What a minibinder finds on the surface of VapC

A lysine at the end of a helix marks this site on ribonuclease VapC, from Gammaproteobacteria. The starting binder, 64 residues long, folds a loop around that lysine and rests its helices on the neighbouring surface.

Target sequence: MRYLLDTNIVIAAIKKQPAVLTKMADIQTSNLILSPIVLGELELGVLKSKWQKANAERLLIIKKRLPLIPLNAETSYHYGKLRAQLELQGTPIGANDYWIAAHTISLHAVLVTGNIREFARVENLQIENWLEL

Starting binder: QSKEEEKEILINAYLFFKELLKVEDDDDDDDDEDDNDWDGPFSKENIKFLKKLLKRLRRIVLSQ

Folding the sequences together gives this model.
């Protein structure tokens, strides 16, 4: 089973949150995956941070260890489908969150995120919150 | 094979977390006023937890 790590989970790992580290220690590293959308958010956060050099070094550790899985046409299909559904329901989520959810679904992965309420609106999305044991 | 896979998982976790600890030792307690998640405070309790986890992982990895 592959686990797609949301931005807040990667930052929690960098900050050594015990629940997140414990989970990561039980999973093969090739099954802890990054979306380009999540990596873009992490890169933006580093560039906006006060401690850019140190934070870039922390992000480099993540980039070296965790596989980055590209988007493809199936991602785009799921993006259109789930976004249309949520807009029709009047329950929008963040612009990047549509892509993160679509990428997770297209890979048949589990999304790991602290934003359970936001992503719970997406049908057929498997979600875990490693910030809560 | 299952035992080999479990050992590889623990080796990779050990190496990953060891790298995380080295960077964090230099930056503790420097900034907690920014709302950027990257610049929030690093918990001394979390660092202590990671050091204990590393000792446990190292022991398991070195045991045959």
């Amino acid at each position: 089973m592959r686990y797609l790590l949301d931005t807040n989970i990667v930052i929690a790992a960098i900050k050594k949150q015990p629940a997140v580290l414990t989970k990561m220690a039980d999973i093969q590293t090739s099954n802890l995956i990054l979306s380009p959308i999540v990596l873009g958010e992490l890169e933006l956060g580093v560039l906006k941070s006060k401690w850019q050099k140190a934070n870039a070094e922390r992000l480099l550790i993540i980039k070296k260890r965790l596989p980055l899985i590209p988007l493809n046409a199936e991602t785009s299909y799921h993006y259109g489908k789930l976004r249309a559904q949520l807009e029709l329901q009047g329950t929008p989520i963040g612009a990047n969150d549509y892509w993160i959810a679509a990428h997770t679904i297209s890979l048949h992965a589990v999304l790991v995120t602290g934003n359970i309420r936001e992503f719970a609106r997406v049908e057929n999305l498997q979600i875990e919150n490693w910030l809560e044991l | 094979q299952s035992k080999e896979e479990e050992k590889e998982i623990l080796i990779n976790a050990y190496l990953f977390f060891k790298e995380l600890l080295k960077v964090e030792d230099d930056d503790d307690d420097d900034d907690d006023e920014d709302d950027n998640d990257w610049d929030g405070p690093f918990s001394k309790e979390n660092i202590k937890f990671l050091k204990k986890l590393l000792k446990r992982l190292r022991r398991i990895v070195l045991s045959q």

Nothing here is measured: every structure and binding outcome is a prediction. Each step makes substitutions in the binder and compares the result with the reference, the best design so far.

1. Q: Quick check on Leu20→Asp with Val23→Asp: predicted gain, loss or wash? A: A large loss, with no reliable pose. In the reference, Leu20 on the first helix packs against the target's Ile14 and Ile61, and Val23 in the following loop lies on its Glu57 and Arg58. Burying a carboxylate against isoleucines is probably costly, though either substitution could be responsible.

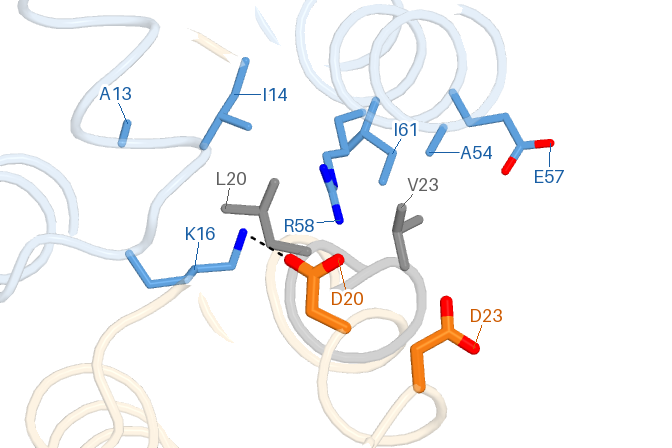
Leu20→Asp and Val23→Asp near the target's Ile14, Glu57, Arg58 and Ile61, with old side chains gray, new ones orange and target residues blue. In every panel, a dashed line is a polar contact in that particular model; the text counts only contacts that most of the models share.

2. Q: May I ask whether Glu19→Arg is good or bad news for predicted binding? A: Very bad news. Glu19, on the first helix, touches the target's Ile61 and forms salt bridges with its Lys64 and Arg65. The variant cannot be placed with confidence, likely because reversing the charge turns attraction into repulsion.

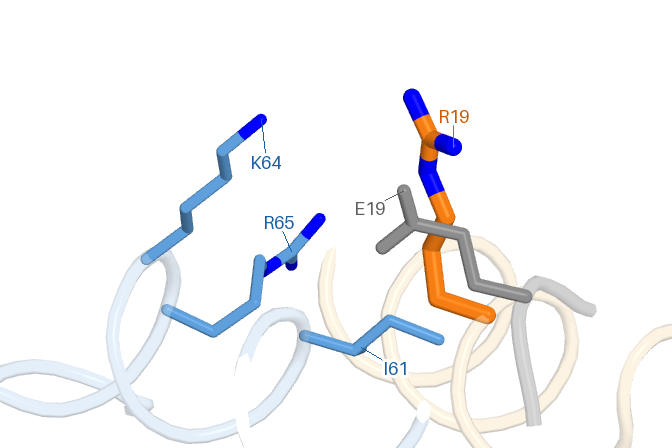
Glu19→Arg beside the target's Ile61, Lys64 and Arg65.

3. Q: Glu5→Lys with Leu20→Val: good idea or bad idea? A: Bad idea; predicted binding drops sharply, and the pose becomes uncertain. Glu5, early in the first helix, only grazes the target's Gln28, while Leu20 sits against its isoleucines. Valine is shorter and less comfortable in a helix, which makes it the likelier cause, but it is not tested alone.

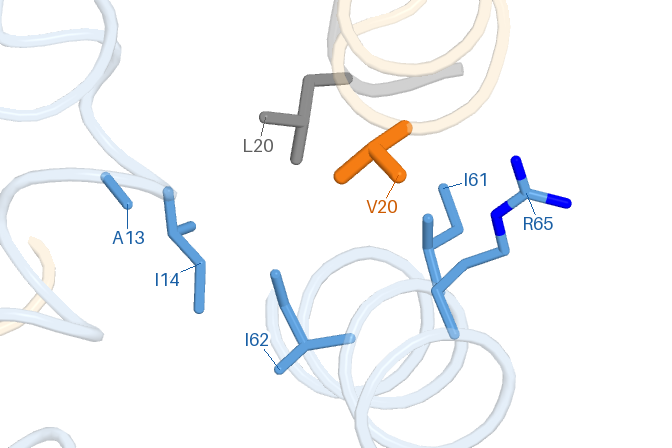
Leu20→Val near the target's Ile14, Ile61 and Ile62.

4. Q: Does Phe16→Tyr bring stronger binding than the reference? A: No, predicted binding weakens. Phe16, midway along the first helix, packs against the target's Met24, Ile61, Ile62 and Arg65. The variant has no dependable pose, perhaps because this largely greasy patch has little room or reward for an added hydroxyl.

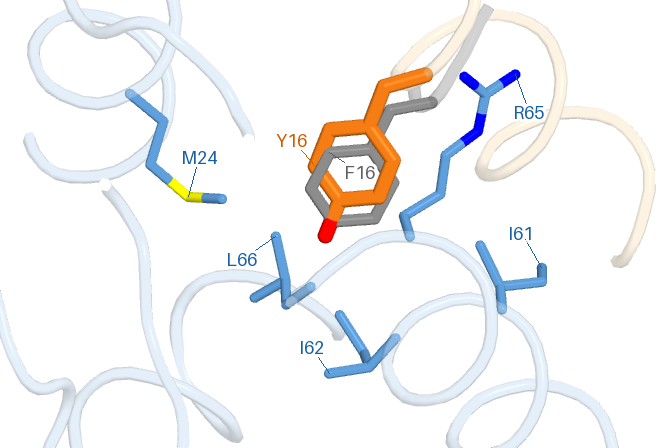
Phe16→Tyr among the target's Met24, Ile61, Ile62 and Arg65.

5. Q: What does Ile9→Arg do to predicted affinity? A: It leaves it about the same. Arginine keeps this first-helix position packed on the target's Asp26, Ile27 and Gln28, and adds a hydrogen bond to the backbone of its Ala25. Meanwhile, the binder's Phe49 reaches the target's Leu21, but the binder's Ala13 loses its packing and its Asn36 a hydrogen bond. These shifts may cancel, and the reference stays.

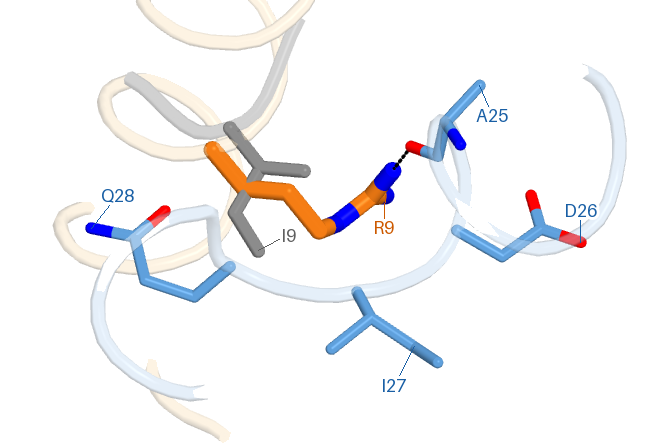
Ile9→Arg beside the target's Ala25, Asp26, Ile27 and Gln28.

6. Q: Does Phe16→Leu with Trp38→Glu hurt or help? A: It hurts predicted binding, and no convincing pose emerges. In the reference, Trp38 reaches from the long loop into a pocket lined by the target's Ile11, Ile14, Leu42, Gly45, Val46, Asn55 and Leu59, while making a backbone hydrogen bond with its Lys15. Glutamate seems a poor filler for such a nonpolar space, although this step cannot separate it from the smaller side chain at 16.

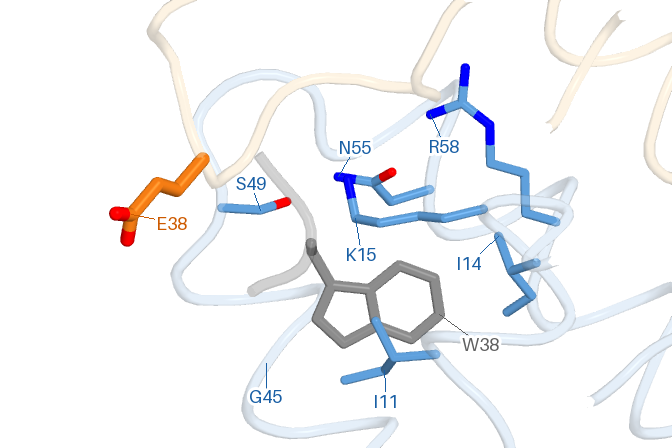
Trp38→Glu, laid onto the earlier design's pose, near the target's Ile11, Ile14, Lys15, Gly45 and Asn55.

7. Q: Leu15→Phe with Phe16→Asp: gain, loss or wash? A: A large predicted loss, leaving the pose unresolved. The binder's Leu15 only brushes the target's Arg65, whereas Phe16 covers the patch around the target's Met24 and Ile62. A charge on that patch is the more plausible problem, though the new ring at 15 may contribute.

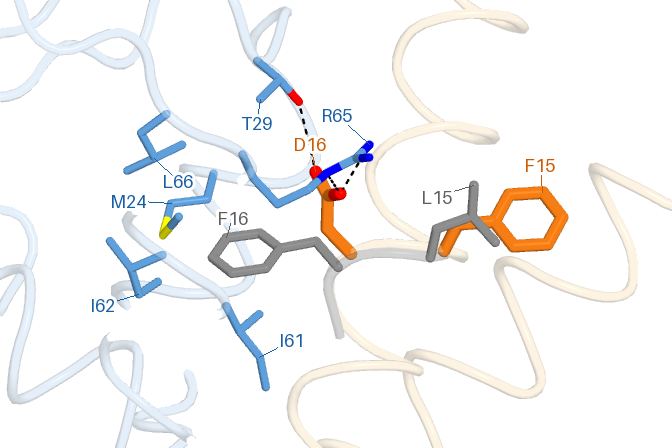
Leu15→Phe and Phe16→Asp near the target's Met24, Ile61, Ile62 and Arg65.

8. Q: Is Ile9→Arg with Phe16→Leu good or bad news? A: Good news: predicted binding improves, and both substitutions enter the reference. Arg9 again hydrogen-bonds to the backbone of the target's Ala25, Leu16 packs only on the target's Arg65, and the binder's Glu5 gains a backbone hydrogen bond with the target's Gln28. Since Arg9 alone is neutral, leucine appears to make the difference, at least in its company. The reduced packing at 16 does not explain why. This also points to Glu38 as the trouble in step 6.

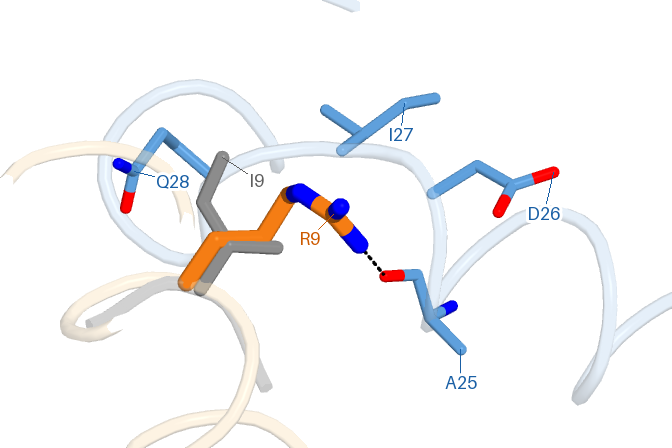
Ile9→Arg against the target's Ala25, Asp26, Ile27 and Gln28.

9. Q: Glu8→Pro with Leu16→Tyr: good idea or bad idea? A: Bad idea; predicted binding falls steeply, with no trustworthy pose. Glu8 scarcely meets the target's Gln28, but it lies within the first helix, which proline could disrupt. Tyrosine replaces the leucine resting on the target's Arg65, and already fares poorly in step 4. Both may contribute.

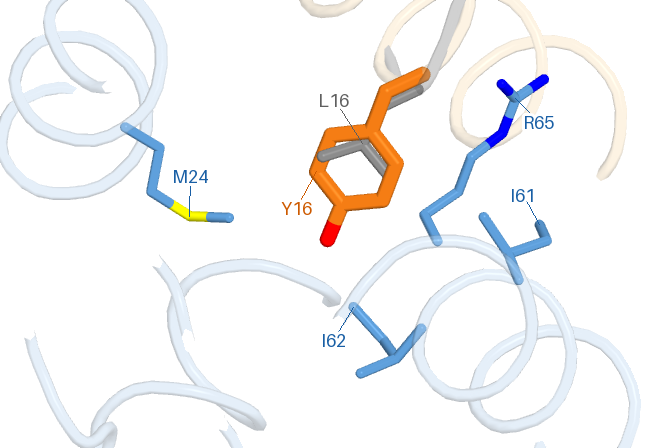
Leu16→Tyr near the target's Met24, Ile61, Ile62 and Arg65.

10. Q: Does Glu24→Val with Asn36→Asp strengthen binding over the reference? A: No, it is predicted to weaken. Both positions lie in the long loop. Glu24 forms salt bridges with the target's Lys16 and Arg58, whereas valine only skims Arg58. Asn36 hydrogen-bonds to the backbone of the target's Gly45 and touches its Ser49, but aspartate, lacking a side-chain donor, holds no lasting contact. Either loss could account for the decline.

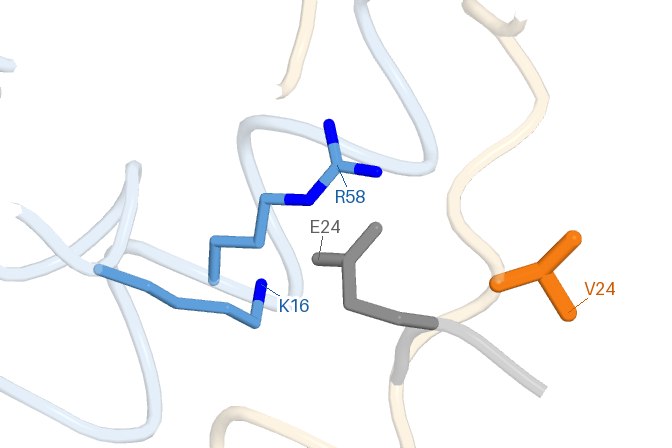
Glu24→Val beside the target's Lys16 and Arg58.

11. Q: What does Arg9→Glu with Asp34→Asn do to affinity? A: It lowers it, by prediction. Glu9 retains only the packing on the target's Gln28, giving up Ala25, Asp26 and Ile27, and the binder's Glu5 loses its hydrogen bond. In the loop, Asn34 drops a faint contact with the target's Lys50. Repulsion between Glu9 and the target's Asp26 is a reasonable, unisolated explanation.

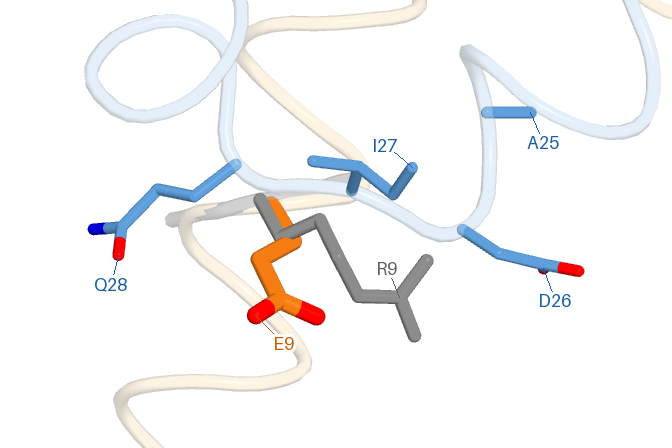
Arg9→Glu near the target's Ala25, Asp26, Ile27 and Gln28.

12. Q: Does Asn46→Asp hurt or help? A: It hurts predicted binding badly. Asn46, on the second helix, hydrogen-bonds to the backbone of the target's Lys15 and packs on its Lys16 and Pro18. Aspartate is nearly the same shape, yet yields no settled pose. The amide probably donates to a backbone carbonyl, which a carboxylate cannot do, even with attractive lysines nearby.

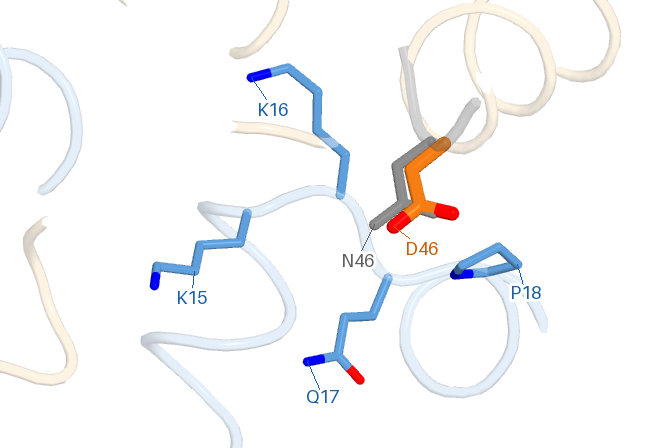
Asn46→Asp beside the target's Lys15, Lys16 and Pro18.

13. Q: Gln1→Glu with Leu53→Phe: gain, loss or wash? A: A predicted gain, and both are carried forward. On the second helix, Leu53 hardly reaches the target's Leu21, while phenylalanine packs on its Leu21, Thr22 and Ala25. Glu1, at the binder's tip, makes just a glancing contact with the target's Gln28, and the binder's Asp30 gains a salt bridge to the target's Lys50. The ring looks like the main contributor, though the pairing leaves that unproven.

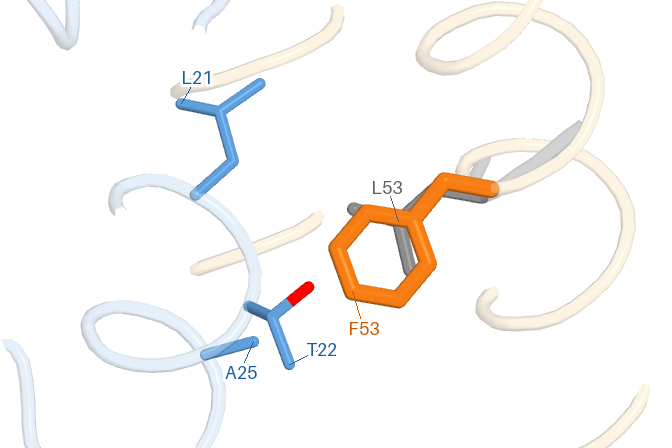
Leu53→Phe against the target's Leu21, Thr22 and Ala25.

14. Q: And is Phe53→Arg good or bad news? A: Very bad news for predicted binding. Arginine keeps only a trace of contact with the target's Ala25. Packing also disappears between the binder's Phe17, Asn36 and Leu50 and the target's Met24, Ser49 and Leu21, respectively. This surface seems to favor a nonpolar partner that also steadies neighbouring contacts.

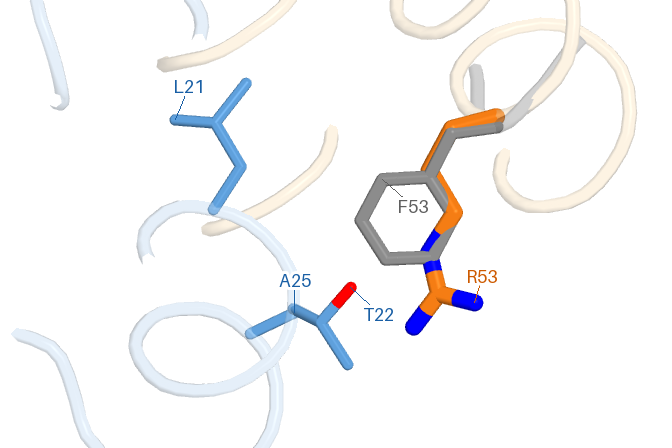
Phe53→Arg near the target's Leu21, Thr22 and Ala25.

15. Q: Glu4→Ala with Leu20→Trp: good idea or bad idea? A: Bad idea; predicted binding drops. Position 4 stays clear of the target either way. Trp20 spreads beyond the target's Ile14 and Ile61 to its Ala13, Lys16, Leu21, Arg58 and Ile62, and hydrogen-bonds to the Arg58 backbone. The binder's Glu24 gains salt bridges too. However, the binder's Leu15 lifts off the target's Arg65, and Phe17 off the target's Met24 and Ala25. The bulky ring may wedge the first helix away, though an effect of Ala4 is not excluded.

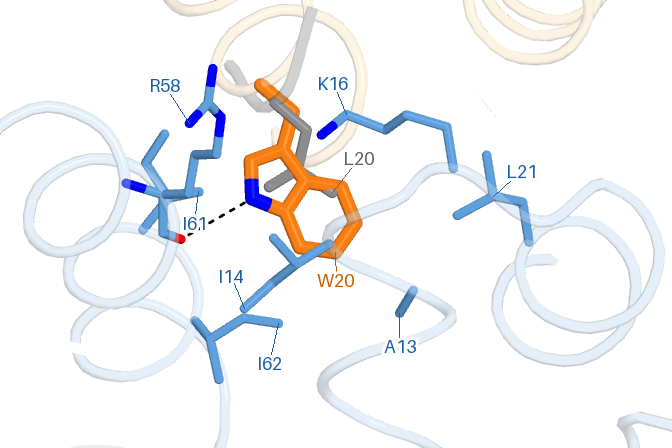
Leu20→Trp among the target's Ile14, Lys16, Leu21, Arg58, Ile61 and Ile62.

16. Q: Does Phe49→Trp bind more strongly than the reference? A: Yes, stronger binding is predicted, and it becomes the reference. Like phenylalanine, tryptophan packs from the second helix onto the target's Pro18 and Leu21. The binder's Leu21 gains contact with the target's Lys16, while Asp30 loses its salt bridge and Phe53 leaves the target's Leu21 and Thr22. A broader ring may cover the surface better, but the contacts alone do not explain the gain.

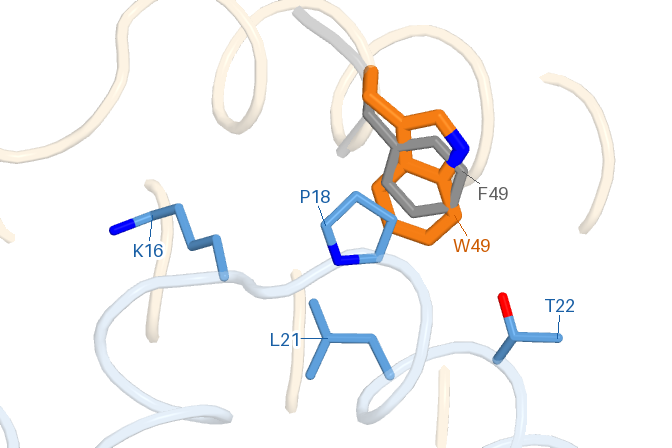
Phe49→Trp near the target's Lys16, Pro18, Leu21 and Thr22.

The best design overall carries Gln1→Glu, Ile9→Arg, Phe16→Leu, Phe49→Trp and Leu53→Phe. It is predicted to bind far better than the start, with a confidently modelled interface.

Final binder: ESKEEEKERLINAYLLFKELLKVEDDDDDDDDEDDNDWDGPFSKENIKWLKKFLKRLRRIVLSQ

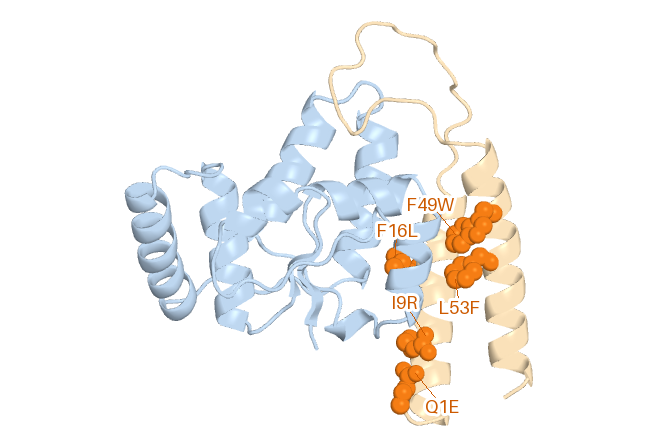
The whole final complex, with the target pale blue, the binder pale orange and side chains that differ from the start as orange spheres.

So what does this target want? The predictions favor nonpolar packing framed by well-placed polar groups. On the binder's first helix, that means Glu19 facing the target's Lys64 and Arg65, leucines at 16 and 20, and Phe17 on the target's Leu21, Met24 and Ala25. Arg9 works when paired with Leu16. In the binder's loop, the models keep Trp38 in its pocket and acidic residues near the target's Arg58 and Lys50. On the second helix, they favor the Asn46 amide at the target's Lys15 backbone, with aromatic rings at 49 and 53.

The clearest things to avoid, each predicted to be harmful alone, are arginine at binder positions 19 or 53, aspartate at 46 and tyrosine at 16. Paired substitutions also caution against acids at 9, 16, 20 or 38, a smaller or bulkier residue at 20, proline in the first helix, and giving up Glu24 and Asn36 together.